A protein surface made mostly of loops poses a mixed chemical problem. Its exposed backbone groups and charged side chains are well served by water, so a binder that covers them must offer suitable partners while also fitting the nonpolar groups nearby. Here the surface belongs to a head decoration protein from Gammaproteobacteria, and the binder is a nanobody. Every interface is computer-generated, and every effect on binding is predicted from those structures rather than measured.

Target sequence: MSLKVQVPNAGHYIKMEAGSISRDKVTFSGGVFMPGEVYAVVASKAVKLDFAASSGAELAKGIAYAYVDASAADAEGVATTRLTEVNLNGLTLPDGYTAPNLASAVAELAKSHIVVRGV

Starting nanobody: QVQLQESGGGLVQPGGSLRLSCAASGFTFEHSSMSWVRQAPGEGREWVSTINSGGQAGYYADSVEGRFTIARDNVKNTLYLLMDSLKSDDTAVYYCARGLGIFSISGLKYWGQGTQVTVSS

Folding the sequences together gives this model.
Amino acid sequence: MSLKVQVPNAGHYIKMEAGSISRDKVTFSGGVFMPGEVYAVVASKAVKLDFAASSGAELAKGIAYAYVDASAADAEGVATTRLTEVNLNGLTLPDGYTAPNLASAVAELAKSHIVVRGV
Amino acid sequence: QVQLQESGGGLVQPGGSLRLSCAASGFTFEHSSMSWVRQAPGEGREWVSTINSGGQAGYYADSVEGRFTIARDNVKNTLYLLMDSLKSDDTAVYYCARGLGIFSISGLKYWGQGTQVTVSS
């Protein structure tokens, strides 16, 4: 990473989680992911969530647990993928998201039992 | 249209404190990340800090970590930068900007006019 930056602690967005089964190692692609950033999945990789897409990148699938730099090449990272209660105020969504965008992200995450509080 | 107005700058002695404010209008403030950027005399613009839309996740340049605190009030549509332990190197014009500036300030398209912070040495 070429920037000197201090980021929030890993897992800062988590209220509760089902211990050893709530997180996975996932392959991140196509950018830098911050702790608490909601991502989408395309071709089995965590990619930047983009509500304007039609490729599947518009569908919220998980949350980056810690900082991951996948801007130059794909990188492995830990993600919340299921069975977790999270604070909305700790999440990062695409800038300027609309109320329908938030509703869609909440509904998609709920399919894996990631429950967003503070909506 | 997006409007951002910074305030709270001034002259302060080394070790002093200031609170900067940025009044925002023309967009859904609580759905946008917000950033502070500064420009020292004779230098390029430098990213200082970013806060996520919900206000729980703050990000800091290494040069200000532990001394500066970013905060927001989504009811009043106001962004803050609380600056403690100020040093002469912090002397700059401080700008409020919409968006994530962590990796590139070139993507920050909506800037205020800035507020001057001067730390006398």
């Amino acid at each position: 990473m070429s920037l000197k930056v201090q980021v929030p602690n890993a897992g800062h967005y988590i209220k509760m989680e089902a211990g050893s089964i709530s997180r996975d190692k996932v392959t991140f692609s196509g950018g830098v992911f911050m702790p608490g950033e909601v991502y989408a999945v395309v071709a089995s990789k965590a990619v930047k969530l983009d509500f304007a897409a039609s490729s599947g990148a518009e569908l919220a699938k998980g949350i980056a647990y810690a900082y991951v730099d996948a801007s130059a090449a794909d990188a492995e990272g830990v993600a919340t993928t299921r069975l977790t209660e999270v604070n909305l105020n700790g999440l990062t969504l695409p800038d300027g998201y609309t109320a329908p965008n938030l509703a869609s992200a909440v509904a998609e995450l709920a399919k894996s039992h990631i429950v967003v509080r503070g909506v | 249209q997006v409007q951002l107005q910074e305030s709270g700058g001034g002259l302060v002695q080394p070790g002093g404190s200031l609170r900067l404010s940025c009044a925002a209008s023309g967009f859904t403030f609580e759905h946008s990340s917000m950033s502070w950027v500064r420009q020292a005399p004779g230098e390029g613009r430098e990213w200082v800090s970013t806060i996520n839309s919900g206000g729980q996740a703050g990000y800091y340049a290494d040069s200000v970590e532990g001394r500066f605190t970013i905060a927001r009030d989504n009811v009043k549509n106001t962004l803050y930068l609380l600056m403690d332990s100020l040093k002469s190197d912090d002397t700059a014009v401080y700008y409020c900007a919409r968006g994530l500036g962590i990796f590139s300030i070139s993507g920050l398209k909506y800037w205020g006019q800035g507020t001057q912070v001067t730390v006398s040495s």

Numbering runs sequentially along each chain, without an antibody scheme. Each step changes the baseline, meaning the best nanobody so far.

Step 1 makes the change Ser33→Ile in CDR1, and the predicted effect is negative. Ser33 hydrogen-bonds through its backbone to target Asp95. Isoleucine could in principle keep that bond, but the variant cannot be placed reliably on the target, so the contacts leave the loss unexplained. The starting design remains the baseline.

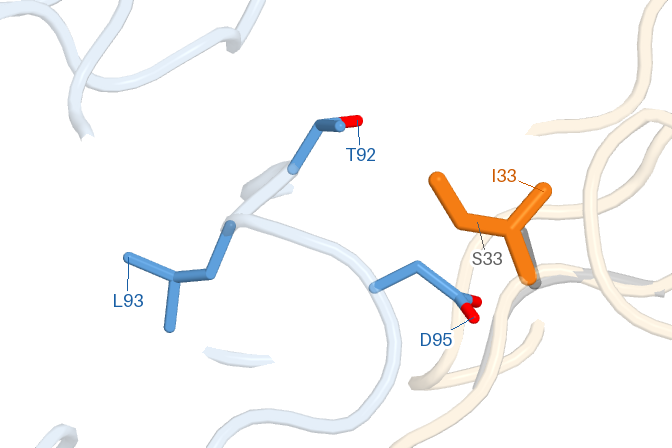
Ser33→Ile laid onto the baseline pose near target Thr92, Leu93 and Asp95, with the old side chain gray, the new one orange and the target blue. In every panel, a dashed line is a polar contact in that particular model; only those that persist from model to model count as bonds in the text.

Step 2, Asn52→Met in CDR2, is expected to hurt. The asparagine amide hydrogen-bonds to the backbone of target Asn89 and Leu91. No dependable binding mode emerges for the variant, but methionine has no side-chain donor, so it probably leaves that backbone without a partner. Asn52 stays.

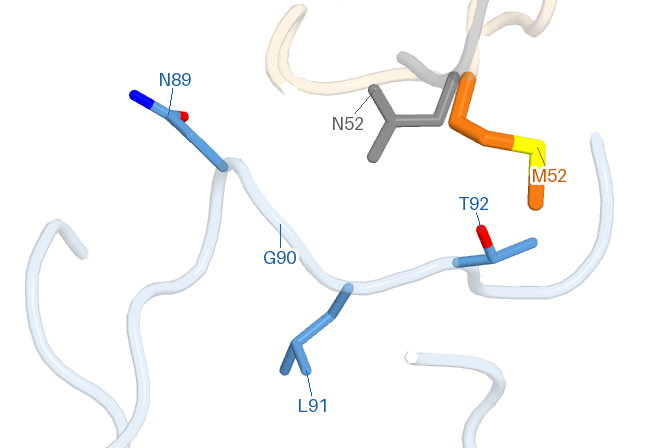
Asn52→Met overlaid on the baseline pose beside target Asn89, Gly90, Leu91 and Thr92.

Step 3 pairs Gly54→Val with Gln56→Ile in CDR2, with a negative predicted effect. Gly54 only grazes target Asn89. Gln56 hydrogen-bonds to the backbone of target His12 and Gly90, pairs its own backbone with Asn89, and rests against Asn89 and Gly90. The β-branched replacements might restrict the loop, but the variant's placement is uncertain and neither change can be blamed alone. Both are dropped.

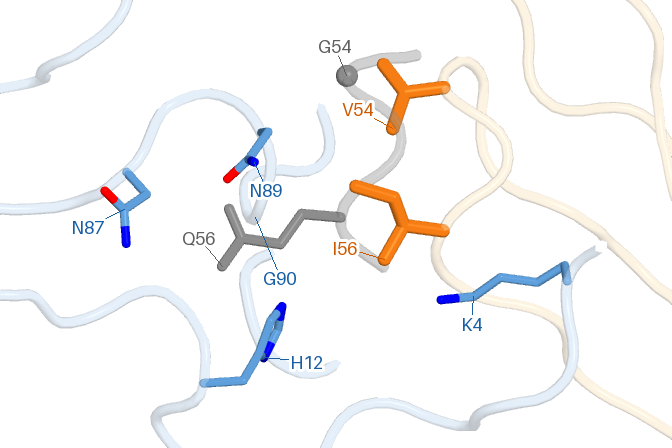
Gln56→Ile and Gly54→Val with target His12, Asn87, Asn89 and Gly90.

Step 4 combines Ala57→Leu and Tyr59→Arg in CDR2 with Arg98→Lys in CDR3. The set is expected to hurt. Ala57 makes only glancing contact, whereas Tyr59 lies against target Val7, Pro8 and Met34, and Arg98 forms a salt bridge with target Asp95. Arginine would bring charge to a nonpolar patch, and lysine, though still positive, has a shorter reach than arginine. Without a reliable structure these remain possibilities, and the baseline stands.

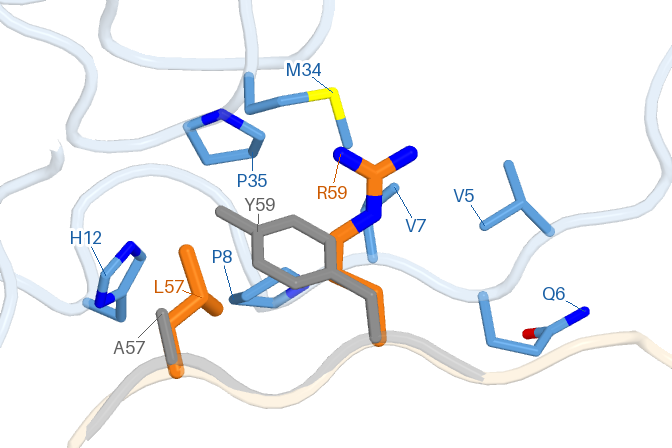
Tyr59→Arg and Ala57→Leu superimposed on the baseline pose near target Val7, Pro8, His12 and Met34.

In step 5, Gly54→Asn in CDR2 and Phe103→Met in CDR3 have a negative predicted effect. Gly54 is peripheral, while the Phe103 ring sits against target Leu3, Val32 and Met34. A flexible methionine may cover that surface less well than a flat ring, although the variant's geometry is unresolved and the loss of glycine could also matter. Neither change is kept.

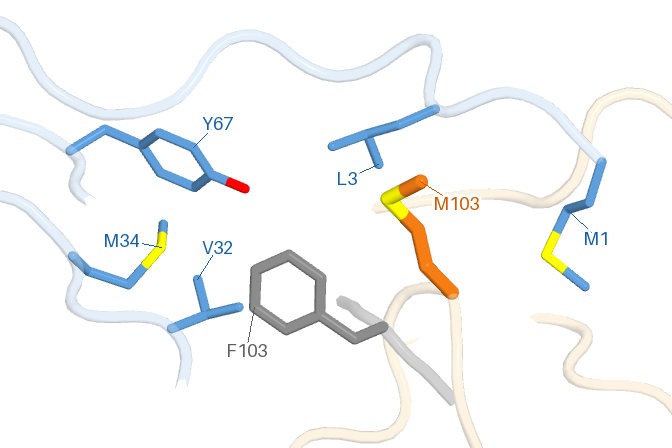
Phe103→Met beside target Leu3, Val32 and Met34.

Step 6 makes Leu100→Glu and Ile102→Phe in CDR3, and the predicted effect is strongly positive. Leu100 has no steady contact with the target, and Glu100 just brushes target Thr92. Phe102 meets target Val5 and Met34, as isoleucine does. Elsewhere, Tyr59 gains contact with target Val5, Gln56 loses its bond to target Gly90, and Phe103 leaves target Leu3.

The larger ring may fill its space better, and glutamate may suit an exposed position better than leucine, but their contributions cannot be separated. Both changes enter the baseline.

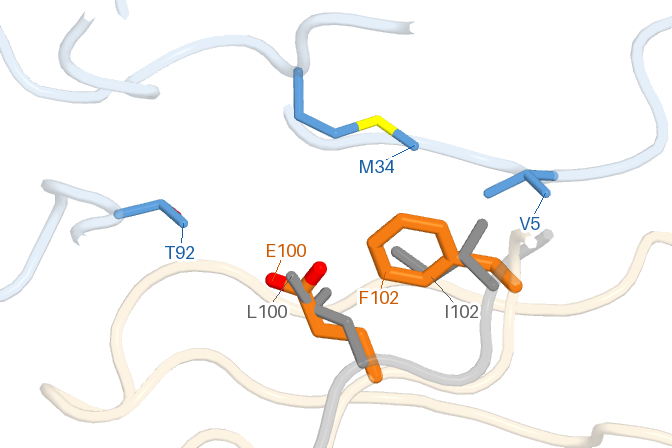
Ile102→Phe and Leu100→Glu with target Val5, Met34 and Thr92.

Step 7 brings His31→Phe in CDR1 together with Glu100→Val, a pair expected to hurt badly. His31 makes a backbone-to-backbone hydrogen bond with target Gly96, and it both leans on target Tyr97 and hydrogen-bonds to that residue's backbone. Phenylalanine offers a ring without the nitrogens needed for the latter bond. Valine, meanwhile, removes a charge near target Thr92. Either could contribute, since the variant has no trustworthy placement, and both are set aside.

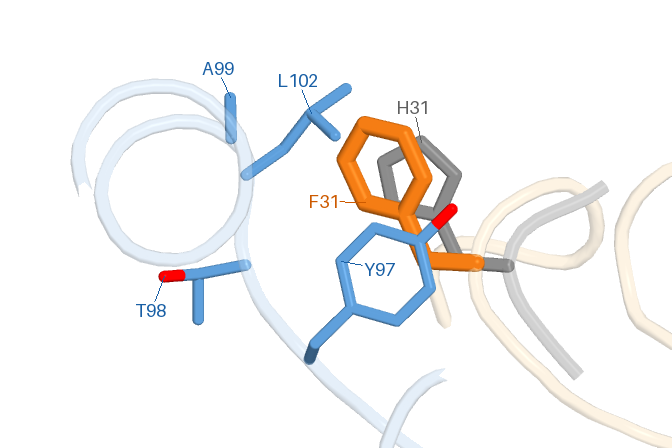
His31→Phe near target Tyr97, Thr98 and Ala99.

For step 8, His31→Trp with Tyr59→Phe, the predicted effect is strongly negative. Tryptophan may be too large to reproduce histidine's fit at target Gly96 and Tyr97. Phenylalanine retains the ring that covers target Val5, Val7, Pro8 and Met34, losing only the hydroxyl. That looks conservative, but a paired change with no settled structure cannot show it to be harmless. The baseline is unchanged.

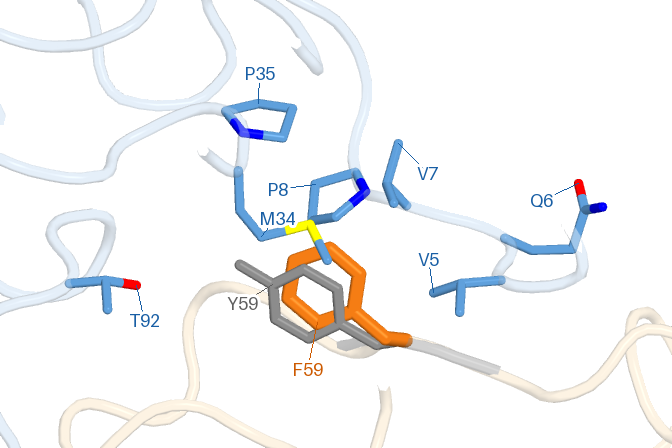
Tyr59→Phe laid onto the baseline pose among target Val5, Val7, Pro8 and Met34.

Step 9, Gly55→Ala in CDR2 with Phe103→Thr, is expected to hurt. Position 55 skims target Asn89 either way. Thr103 still reaches target Val32 but gives up Met34. Binder Ser32 gains a hydrogen bond to target Asp95, while Gln56 loses its bond to target His12 and Tyr59 slips off target Val5. Reduced nonpolar coverage is a plausible cost, and the pair is not retained.

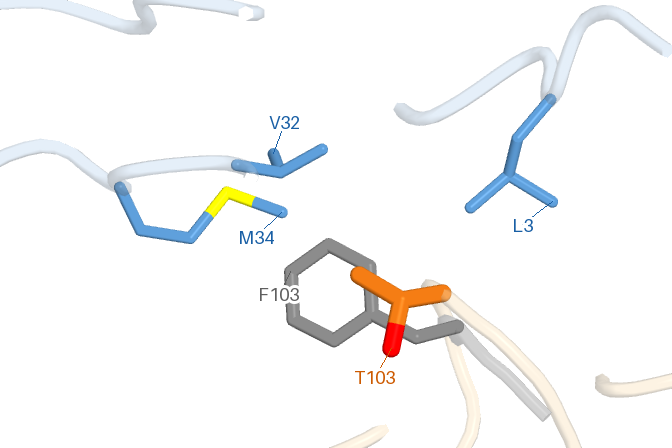
Phe103→Thr with target Leu3, Val32 and Met34.

Step 10 introduces Ser53→Glu and Gly55→Pro in CDR2, with a strongly negative predicted effect. The original residues make only light contact, with target Tyr97 and Asn89 respectively, so lost contacts explain little. The variant finds no convincing binding mode. Proline may forbid a backbone shape that glycine allows, or the new charge may be poorly accommodated. Both changes are discarded.

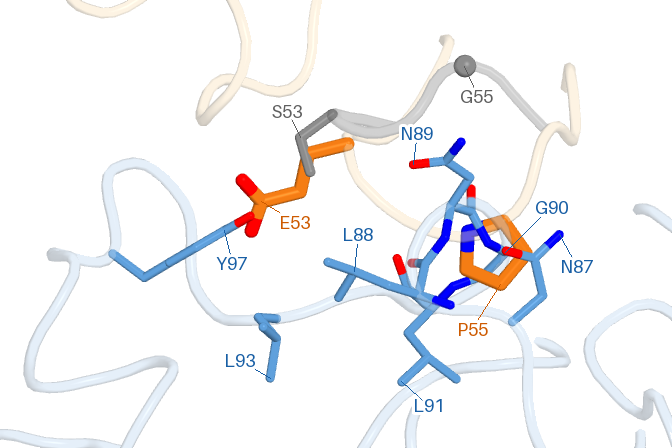
Ser53→Glu and Gly55→Pro overlaid on the baseline pose near target Asn89, Leu91 and Tyr97.

Step 11 joins His31→Glu, Gly58→Trp and Arg98→Gln, one in each CDR. Together they are expected to hurt greatly. Glutamate removes the ring lying on target Tyr97, and neutral glutamine cannot form the salt bridge to target Asp95. Tryptophan adds bulk where glycine passes close to target Gln6, Val7 and Pro8. Each is a plausible liability, but no reliable structure distinguishes them, and none is carried forward.

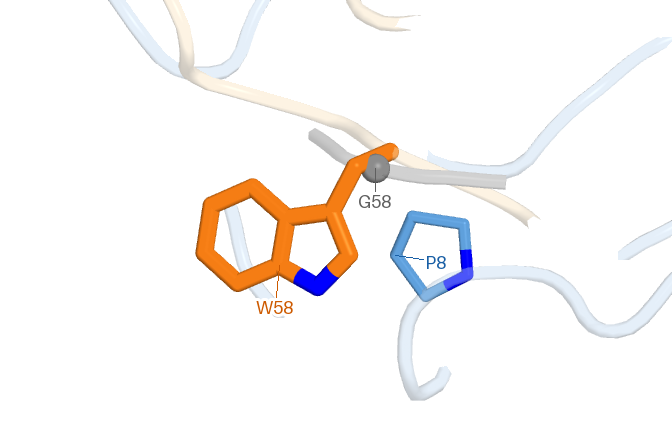
Gly58→Trp superimposed on the baseline pose beside target Pro8.

Step 12 makes Ser33→Ile again, now with Glu100 and Phe102 present. The predicted effect is strongly positive. Ile33 keeps the backbone bond to target Asp95 and also presses against that residue. Arg98 now packs against Asp95 too, and Glu100 hydrogen-bonds to its backbone. Farther away, Tyr59 gains a bond to the backbone of target Pro35, while Tyr59 and Phe102 lose contact with target Val5.

A closer fit around Asp95 probably explains the gain, and Ile33 joins the baseline. Compare step 1: the same change can have opposite predicted effects depending on the rest of the binder.

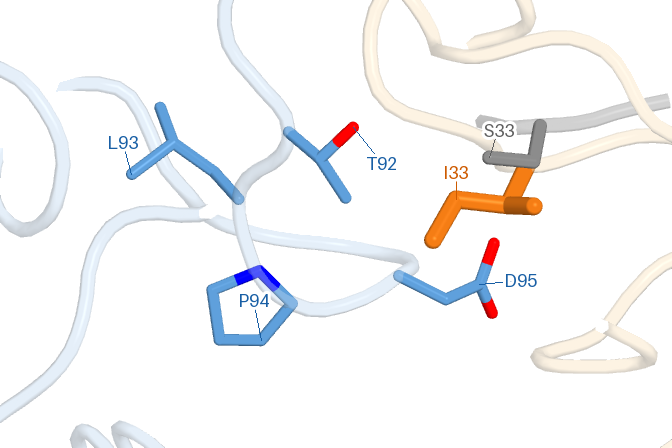
Ser33→Ile with target Thr92, Leu93, Pro94 and Asp95.

In step 13, Gln56→Val, the predicted effect is about neutral. In this baseline Gln56 hydrogen-bonds to target Asn87 and lies against target Asn89, with which it shares a backbone bond. Valine shows none of these hydrogen bonds but packs against Asn89 and Gly90. The bonds may be worth little more than those the same groups make with water, or the packing may compensate. With no clear gain, Gln56 stays.

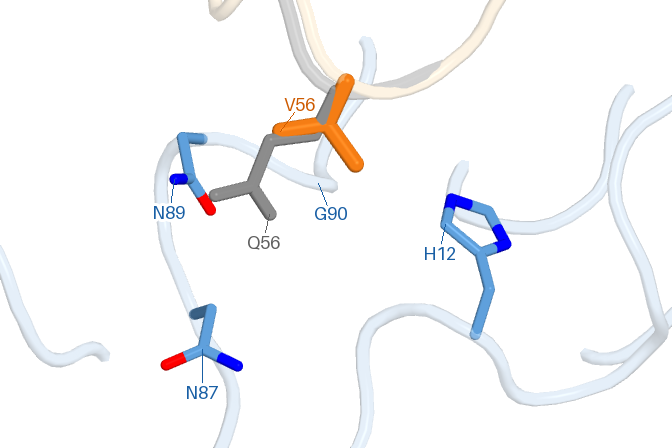
Gln56→Val near target His12, Asn87, Asn89 and Gly90.

Step 14 alters CDR2 with Ser53→Tyr, Gly54→Arg and Tyr59→Phe, and is expected to hurt severely. Large side chains replace small ones at the fringe of target Tyr97 and Asn89. Phe59 also lacks the hydroxyl that now bonds to the backbone of target Pro35. Crowding and the missing bond are both candidates, though the variant's position on the target is uncertain. The baseline holds.

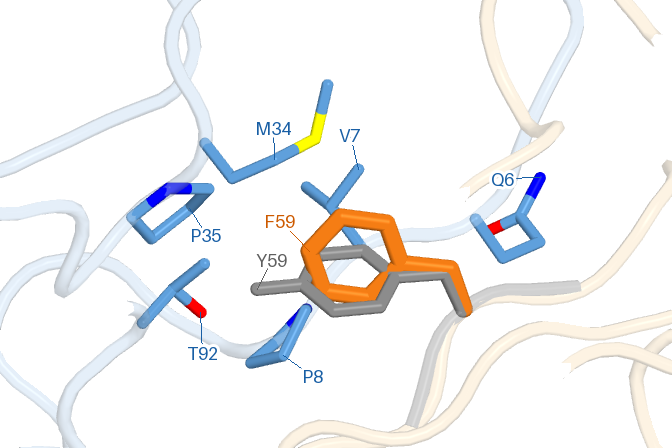
Tyr59→Phe laid onto the baseline pose near target Val7, Pro8, Met34 and Pro35.

Step 15 couples His31→Leu with Phe102→Asp, for a strongly negative predicted effect. Leucine's side chain cannot hydrogen-bond to the backbone of target Tyr97. Aspartate puts a short, charged group where phenylalanine covers target Met34 and Thr92, and burying a carboxylate against methionine is generally costly. Both explanations are inferences, as no dependable complex is obtained. Neither change is adopted.

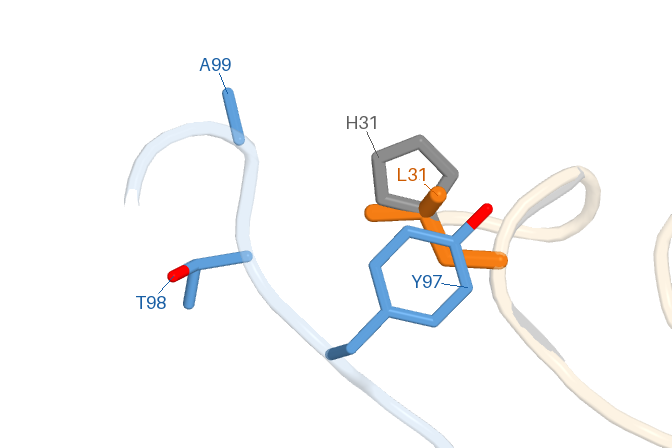
His31→Leu overlaid on the baseline pose beside target Tyr97, Thr98 and Ala99.

The changes in step 16 are His31→Tyr, Ile33→Ser and Gln56→Gly, and they are expected to hurt a great deal. Serine undoes the gain of step 12, presumably loosening the fit around target Asp95. Tyrosine alters the ring facing target Tyr97, and glycine removes the side chain that meets target Asn87 and Asn89. The variant cannot be placed with confidence, so the loss cannot be apportioned. All three are dropped.

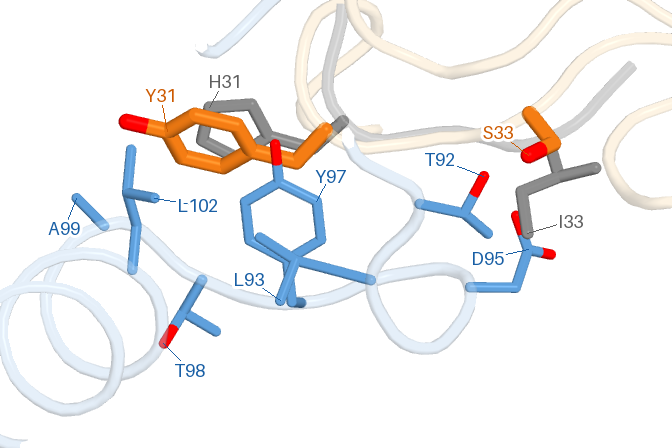
His31→Tyr and Ile33→Ser with target Leu93, Asp95 and Tyr97.

Step 17 tests Asn52→Leu with Gln56→Asn, and the predicted effect is strongly negative. Leucine resembles asparagine in size, but its side chain cannot bond to the backbone of target Asn89 and Leu91. Asn56 shortens the reach toward target Asn87. Although the bound structure is unresolved, suspicion falls mainly on position 52, because methionine there is also unfavorable and position 56 tolerates valine. The baseline keeps both original amides.

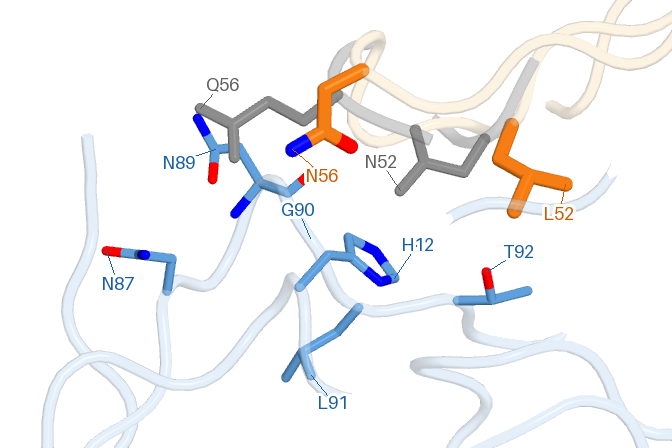
Gln56→Asn and Asn52→Leu near target Asn87, Asn89, Gly90 and Leu91.

Step 18 combines Gly55→Lys, Tyr59→Ala and Phe103→Leu, which together are expected to hurt badly. Lys55, like glycine, hardly meets target Asn89. Ala59 keeps only faint contacts where tyrosine covers target Val7, Pro8 and Met34 and bonds to Pro35. Leu103 retains target Val5, Val32 and Tyr67 and adds Leu3, but loses Val7 and Met34.

Other CDR2 contacts shift as well: Asn52 trades its bond to target Asn89 for one to Thr92, and Gln56 loses its bonds to target Asn87 and Asn89. Removing both rings appears to uncover the nonpolar patch and disturb its neighbors. The set is rejected.

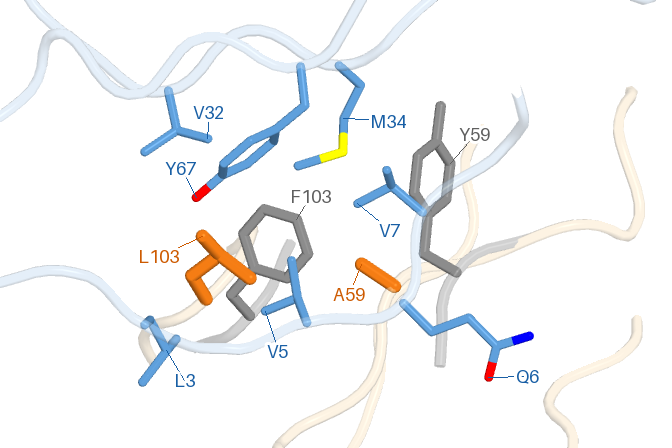
Phe103→Leu and Tyr59→Ala among target Val5, Val7, Val32, Met34 and Tyr67.

Step 19 makes Gly58→Thr, Phe102→Gln and Phe103→Tyr, a combination expected to help greatly. Thr58 only skims target Gln6, Val7 and Pro8. Gln102 stays against target Met34 but leaves Thr92. Tyr103 keeps the packing on target Val32 and Met34, gives up Val5, Val7 and Tyr67, and hydrogen-bonds to target Glu37 and Lys48. Tyr59 loses its bond to target Pro35.

A tyrosine hydroxyl can both donate and accept a hydrogen bond, which suits a carboxylate and an ammonium group at the edge of a nonpolar patch. This is an attractive explanation, but no variant isolates it. All three changes are carried forward.

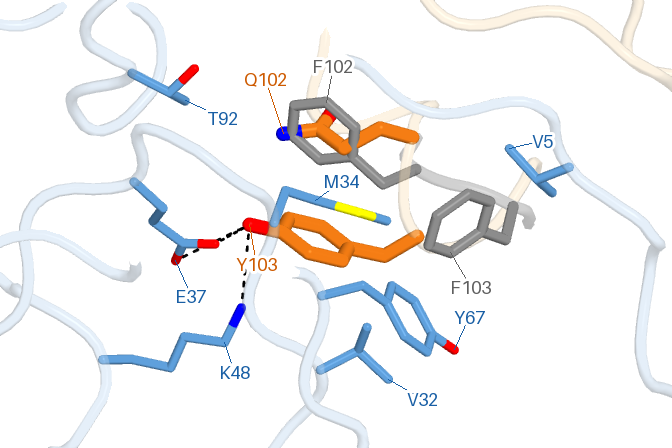
Phe103→Tyr and Phe102→Gln with target Val32, Met34, Glu37 and Lys48.

The best design overall is that of step 19, which is predicted to bind far better than the start and has a confidently modelled interface. It differs from the start by Ser33→Ile, Gly58→Thr, Leu100→Glu, Ile102→Gln and Phe103→Tyr.

Final nanobody: QVQLQESGGGLVQPGGSLRLSCAASGFTFEHSIMSWVRQAPGEGREWVSTINSGGQATYYADSVEGRFTIARDNVKNTLYLLMDSLKSDDTAVYYCARGEGQYSISGLKYWGQGTQVTVSS

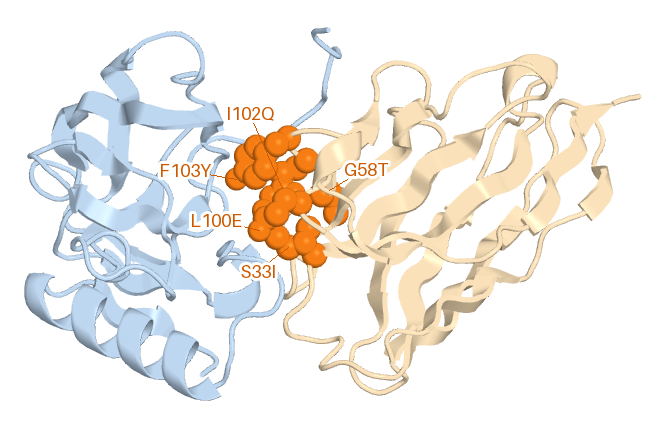
The whole final complex, with the target pale blue, the binder pale orange and the side chains that differ from the start as orange spheres.

For this target, the predictions favor polar partners for the exposed loop backbone. His31 supplies a compact, hydrogen-bonding ring at target Gly96 and Tyr97, and Asn52 a small amide at target Asn89 and Leu91. Target Asp95 is best surrounded by a positive Arg98, by Glu100 and by a branched, nonpolar Ile33, whose benefit appears only after the changes at positions 100 and 102. Framework residues Trp47, Tyr60, Asp62 and Glu65 hold the target's Lys4 to Gln6 segment, though no step varies them.

Over the nonpolar patch around target Met34, the predictions favor aromatic rings at binder positions 59 and 103, with Tyr103 also reaching target Glu37 and Lys48. There is more freedom at position 102, where isoleucine, phenylalanine and glutamine all contact Met34, and at position 56, where valine does about as well as glutamine.

The predictions argue most directly against a nonpolar side chain at binder position 52. On the weaker evidence of combined changes, they also disfavor replacing His31, Tyr59 or Arg98, removing the ring at 103, placing aspartate at 102, and putting bulky, charged or rigid residues into the small CDR2 positions 53 to 55.